Side-chain changes in a minibinder against an FCD domain-containing protein

The starting design was a helical minibinder of 91 residues, set against a largely helical site on an FCD domain-containing protein. All structures and outcomes described here were computed, and none was measured in an experiment.

The target sequence, which may be one domain of the protein: MTADLRRSLLELHRLLLDHQRRQVERISGRMSAAELLQAATEDLRFSWITELFGPIAALDAAHHDGDEAAAERATEQLRALLLEPDPEGGFGRRYLQVLQEEPAVVLVHRDVTAALR

The starting binder sequence: SLEVFSHLKAMVNIYVETIALPEGNLSPESLAELRKIVAKAHADTDDVKARSPGLTAAEVAAELAAIKKEFLAKLAKLAEDDEAERKRRRQ

Predicted starting complex, target first:
């Protein structure tokens, strides 16, 4: 279901941002929601998450436009990132580490990957 | 075909949905300002789209890059202003 997939993808994205926020906070002190918003767009420590964000935005845009070919391309990008994450890749390495550390992410990962298959 | 206008809007909306709204940590003043920033980015994108038949691809790309740059700059200022407001309320 497209709405269910969108909701699960956005929850996954949110959980990854929250995880990265906690890692940064261990080093740099508390980070507000406004600071997180800025960091998600400008901070290199969050850049690995933008590899997931890009295809999600593309899928959302494709659905608004009724562009089935663009939706399929974005879906294939999500499958490549999430079904078989590359342990040597920028996103995949960090994502696989998070799956080892965060039970909430594992649960959402299962929902998202089931919907992508 | 790639729809660059819808992509920019989707990016803006997703940042609001995944960062600003779920945590509930922004002050009411900061949320009002965020809504203005989002509305401006959407309106400017719609304006470029409406004018795009008379623009080259390079001109469209430049206009959208400017909208994105303004959006990001306003987000940076919002973060700064929200932090200052939170410090005032604690004092």
């Amino acid at each position: 279901m497209t709405a269910d997939l969108r909701r699960s993808l956005l929850e996954l994205h949110r959980l990854l941002l929250d995880h990265q926020r906690r890692q940064v906070e261990r080093i740099s002190g508390r980070m507000s929601a406004a600071e997180l918003l800025q960091a998600a767009t400008e901070d290199l420590r969050f850049s690995w998450i933008t590899e997931l964000f890009g295809p999600i935005a593309a899928l959302d845009a494709a659905h608004h436009d009724g562009d089935e070919a663009a939706a399929e391309r974005a879906t294939e990008q999500l499958r490549a990132l999430l079904l078989e994450p590359d342990p040597e890749g920028g996103f995949g390495r960090r994502y696989l580490q998070v799956l080892q550390e965060e039970p909430a992410v594992v649960l959402v990962h299962r929902d998202v990957t089931a919907a992508l298959r | 075909s790639l729809e660059v206008f819808s992509h920019l809007k989707a990016m803006v909306n997703i940042y609001v949905e995944t960062i600003a709204l779920p945590e509930g940590n922004l002050s009411p003043e900061s949320l009002a300002e965020l809504r203005k920033i989002v509305a401006k980015a959407h309106a400017d994108t719609d304006d470029v789209k409406a004018r795009s038949p008379g623009l080259t691809a390079a001109e469209v790309a430049a206009e959208l890059a400017a909208i994105k740059k303004e959006f990001l700059a306003k987000l940076a200022k919002l973060a700064e202003d929200d932090e200052a407001e939170r410090k005032r309320r604690r004092q």

The binder's first helix supplied much of the interface. Near its beginning, S6 made a hydrogen bond to target D65, while H7 and A10 rested against target A57. Further along, binder I14 sat among target L10, F53, I56 and A57, with binder M11 and Y15 also meeting F53. Binder E17 formed a salt bridge with target R6, and binder I19 lay against target L17, L36 and L37.

The loop after this helix passed target R14, D18 and R21. From the binder's third helix, L72, L75 and A79 touched target T41, L37 and A34, respectively. Each round changed the running best, initially this starting design, and was compared with it. Changes always refer to binder residues.

Round 1. Predicted binding strength for the I14Y variant seemed lower than for the running best. In the first helix, isoleucine had fitted against a nonpolar patch made of target L10, F53, I56 and A57. With tyrosine, the binder could not be placed reliably, so the new contacts were unknown. A large ring tipped with a hydroxyl may simply have been too much for that space. I14 stayed.

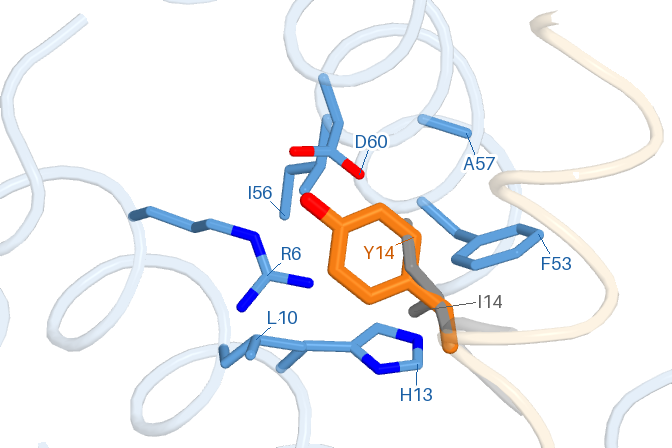
I14Y beside target R6, L10, F53, I56 and A57, with the old side chain in gray, the new one in orange and target residues in blue. Each close-up shows one of several predicted models, with close polar atoms joined by dashes; the discussion ignores those that don't recur across predictions.

Round 2. Computed binding affinity following A32K turned out essentially unchanged. This position lay in the second helix, where neither alanine nor lysine kept up any contact with the target. Elsewhere, binder A79 lost touch with target A34, at no evident cost. The added charge was presumably too far from the interface to matter, and the change was not kept.

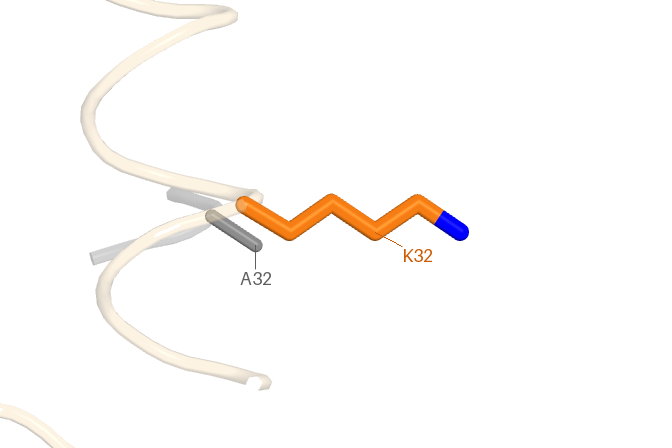
A32K, with the old binder laid onto the new pose and no target residue near enough to be drawn.

Round 3. The I14N variant was predicted to bind the target worse. As with tyrosine, no dependable arrangement of the complex emerged. Asparagine is close to isoleucine in size, so bulk was an unlikely cause this time. More plausibly, its amide was a poor partner for target L10, F53 and I56, since burying a polar group costs hydrogen bonds to water that nonpolar side chains cannot replace. Isoleucine was again retained.

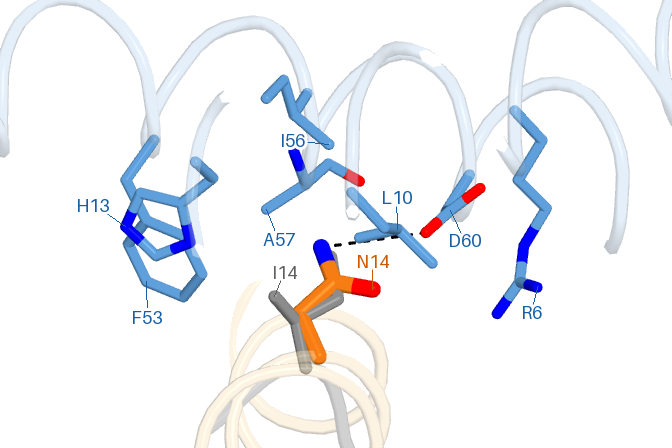
I14N, shown with target residues including L10, H13, F53, I56 and D60.

Round 4. After I14V, the modelled binder held on to the target about as tightly as the running best did. Valine still reached target L10 and F53, though no longer I56 or A57. It is branched and nonpolar like isoleucine, only a carbon shorter. Taken together, the variants suggested that position 14 needed a compact hydrophobic side chain, with some latitude in how fully it filled the space. The running best remained the starting design.

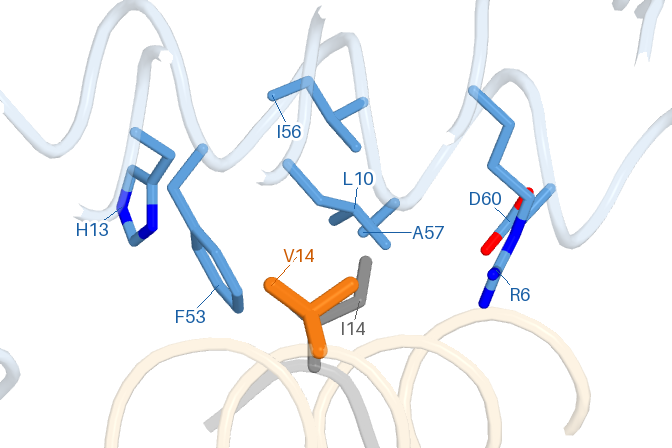
I14V in front of target L10, F53, I56, A57 and their neighbours.

Round 5. The M11Q variant was set against the running best, and its predicted binding was found to be far superior. Glutamine leaned on target F53 from the first helix just as methionine had, so the local contacts did not explain the gain. The differences appeared along the third helix: binder L72 now met target L37, binder E80 met target A34, and binder E83 formed a salt bridge with target R30. Perhaps the polar side chain let the whole binder settle a little differently. M11Q was carried forward.

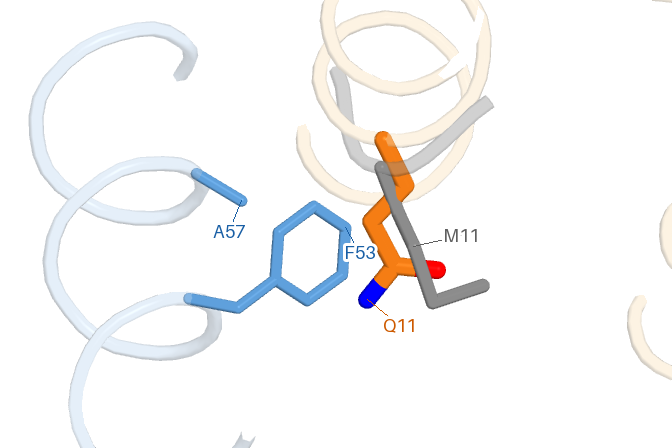
M11Q next to target F53 and A57.

Round 6. With E17R and L72F together, computed binding strength seemed far lower than for the running best. In the first helix, arginine still touched target L10, but the salt bridge to target R6 gave way to a close encounter between positive charges. In the third helix, phenylalanine kept the contact with target T41 and lost that with L37, which binder Y15 also ceased to touch. Both charge repulsion and poorer packing were plausible causes, and their shares could not be separated. Neither change was kept.

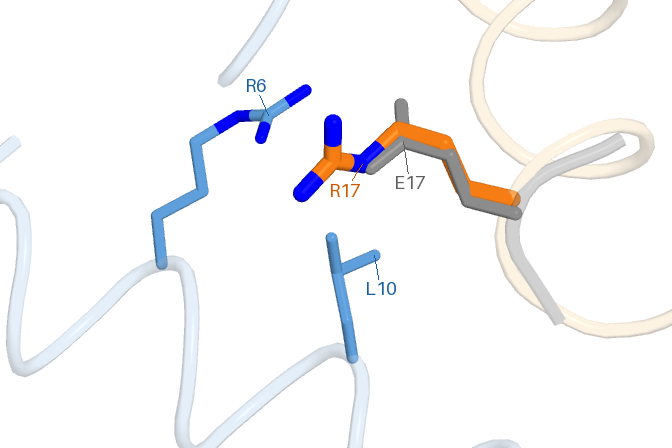
E17R alongside target R6 and L10.

Round 7. Predicted affinity following S6F turned out lower. Serine, early in the first helix, had touched target A61 and made a hydrogen bond to target D65. Phenylalanine lay against both residues but had no hydroxyl to offer. The likely cost was that the aspartate lost a polar partner and gained a bulky, greasy neighbour. S6 stayed.

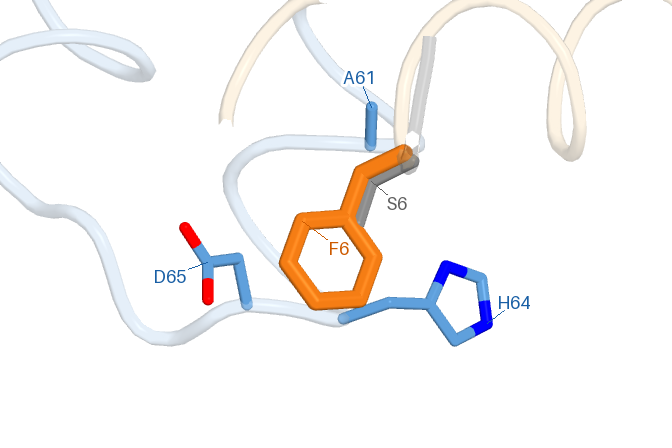
S6F with target A61, H64 and D65.

Round 8. The Q11F variant was expected to bind the target far worse. The ring kept the contact with target F53 and also reached T41. Binder I14 gained a contact with target D60, and binder Y15 a hydrogen bond to the backbone of target L37. On the other hand, binder L72 left target L37, and the salt bridge from binder E83 to target R30 disappeared. Both had arrived with glutamine, so their loss may have contributed. New contacts were evidently no guarantee of a better design, and Q11 was retained.

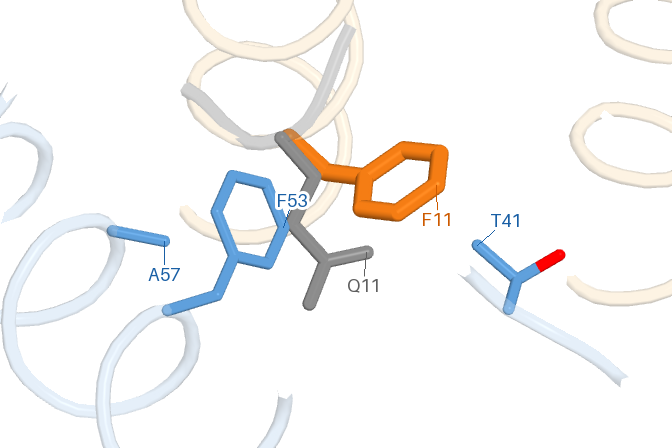
Q11F near target T41, F53 and A57.

Round 9. After Q11L, the binder was predicted to hold the target far more loosely than the running best did. Leucine touched target F53 as glutamine had, and the contacts offered no explanation. Methionine, phenylalanine and leucine had now all fared much worse than glutamine. A reasonable inference was that position 11 preferred a polar side chain despite its aromatic neighbour, perhaps because its tip remained exposed to water. Glutamine stayed.

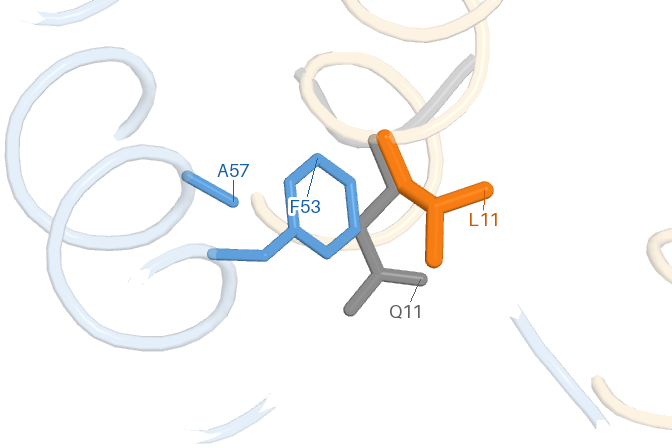
L11 of the Q11L variant, shown with the old glutamine and target F53 and A57.

Round 10. A variant carrying E23Y and A76K was compared with the running best, and its modelled binding was found to be superior. In the running best, loop residue E23 had no lasting contact with the target. Tyrosine lay against target R14, A33 and L36 and made a hydrogen bond to D18, an acidic residue that suits a hydroxyl better than another negative charge. In the third helix, lysine kept alanine's contact with target A34 and extended to Q38. Binder I19 also picked up target L36. The loop showed the more extensive difference, but neither change was tested alone, and both were carried forward.

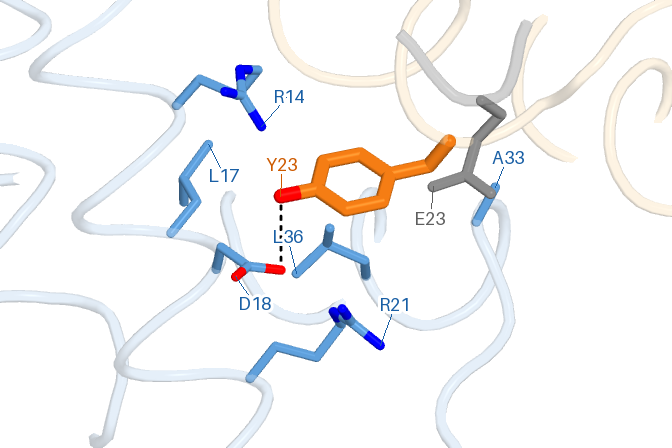
E23Y among target R14, L17, D18, R21, A33 and L36.

Round 11. Computed binding strength for the E3H variant seemed level with the running best. At the start of the first helix, glutamate had sat near the like charge of target D67. Histidine instead touched target D65 and D67 and formed hydrogen bonds with both. Binder S6 gained a hydrogen bond to target H64, while binder A10 lost its contacts with target D60 and A61. Gains and losses may have cancelled, or hydrogen bonds at this edge may have been worth little in competition with water. E3 stayed.

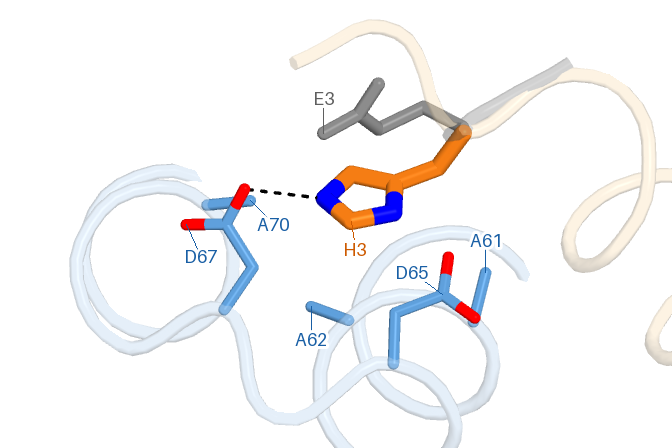
E3H beside target A61, A62, D65, D67 and A70.

Round 12. Predicted affinity following A79L turned out much higher. From the third helix, alanine had reached only target A34, whereas leucine spread across A33, A34 and L37. Binder T18 gained a contact with target R14, and binder Y23 a hydrogen bond to it, although Y23 let go of target A33 and binder K76 of target A34. Alanines on a target helix leave room for a larger partner, and leucine probably filled that room and buried more nonpolar surface. A79L joined the running best.

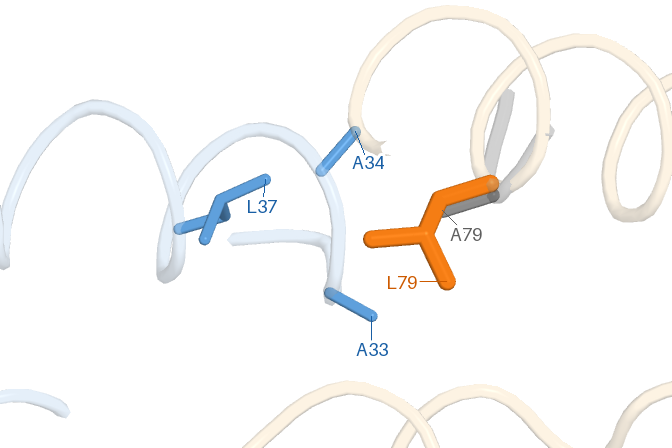
A79L facing target A33, A34 and L37.

Round 13. The H7Q variant was predicted to bind the target about equally well. Histidine in the first helix had covered target A57 and A58, and glutamine shifted to A58 and A61. These small side chains offered no hydrogen-bonding partner, so one shallow contact may have been as good as another. The change was not adopted.

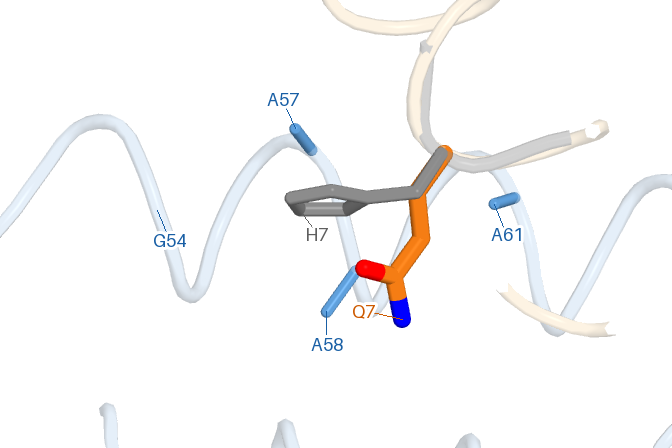
H7Q over target G54, A57, A58 and A61.

Round 14. After E3Y and I19M, the modelled binder held on to the target more loosely than the running best did. The changes lay at opposite ends of the first helix. Glutamate had only grazed target D65 and R73, and tyrosine settled against A61. Methionine kept isoleucine's contacts with target L17 and L37 but exchanged L36 for A40. Meanwhile, binder Y15 lost target L37, and target R14 lost both its contact with binder T18 and its hydrogen bond with binder Y23. A flexible methionine may have supported this region less well than a branched isoleucine, though the tyrosine could also have been responsible. Both changes were dropped.

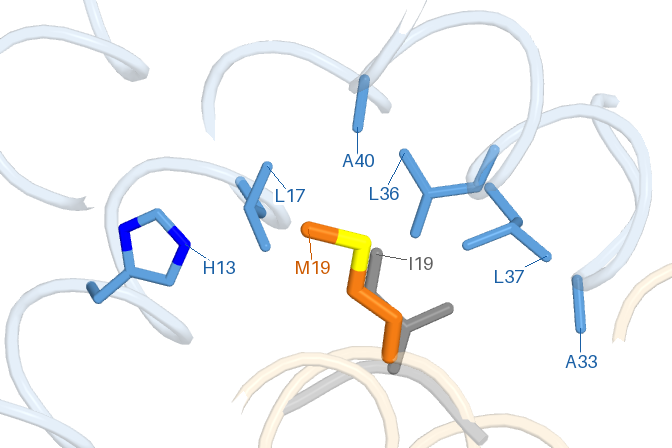
I19M surrounded by target H13, L17, A33, L36, L37 and A40.

Round 15. The variant with H7I and K76L was set against the running best, and its computed binding was found to be about the same. In the first helix, isoleucine touched target A61 in place of A57 and A58. In the third, leucine kept the contact with target Q38 and added A34, which binder E80 no longer touched. Making these positions more hydrophobic brought no net benefit, although opposing effects could not be excluded. H7 and K76 remained.

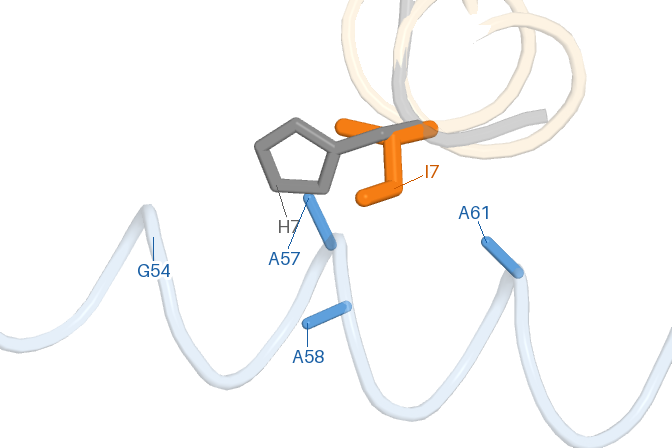
H7I with target G54, A57, A58 and A61.

Round 16. Predicted binding strength for the E80F variant seemed on a par with the running best. Glutamate in the third helix had rested against target A34, and phenylalanine only brushed it. That such different side chains performed alike suggested a peripheral position, with little surface for a ring to bury. The change was not kept.

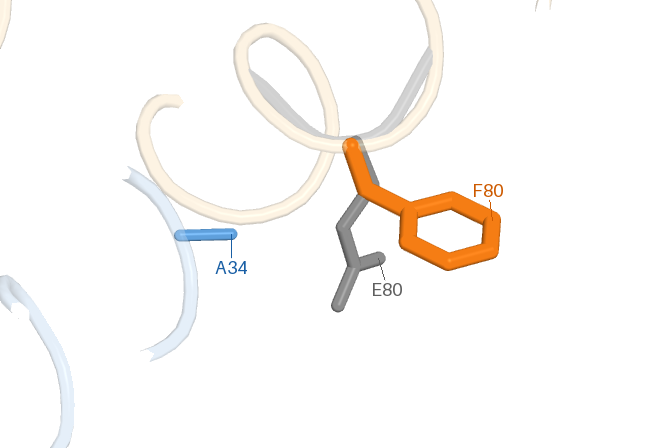
E80F near target A34.

The best design overall came from round 12 and carried M11Q, E23Y, A76K and A79L. It was predicted to bind far better than the starting design, and its interface was modelled with confidence.

Its sequence: SLEVFSHLKAQVNIYVETIALPYGNLSPESLAELRKIVAKAHADTDDVKARSPGLTAAEVAAELAAIKKEFLAKLKKLLEDDEAERKRRRQ

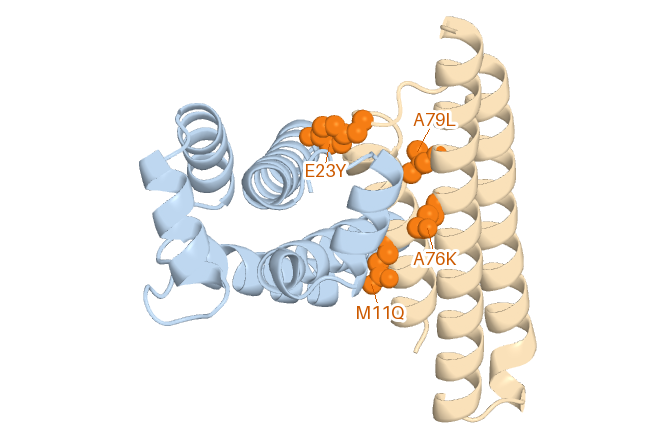
The whole final complex, with the target in pale blue, the binder in pale orange and the side chains that differ from the start as orange spheres.

For this target, the predictions favored a hydrophobic core with well-matched polar groups around it. Binder I14, Y15 and I19 covered the surface around target L10, F53, L17 and L37, while binder L72, L75 and L79 converged on L37 from the third helix. Position 14 did best with isoleucine or valine, and position 79 did much better with leucine than with alanine. Among the polar positions, the predictions favored glutamine at 11 and a serine at 6 that could bond to target D65. On the evidence of paired changes, they also favored glutamate at 17 opposite target R6, and tyrosine at 23, reaching target R14 and D18, together with lysine at 76.

Binder positions 3, 7, 32 and 80 each tolerated a single change without benefit. The choices to avoid were tyrosine or asparagine at 14, a hydrophobic side chain at 11, a bulky ring at 6, and the pairs E17R with L72F and E3Y with I19M. Added nonpolar bulk was most clearly favored where it had a nonpolar patch to cover, at target A33, A34 and L37.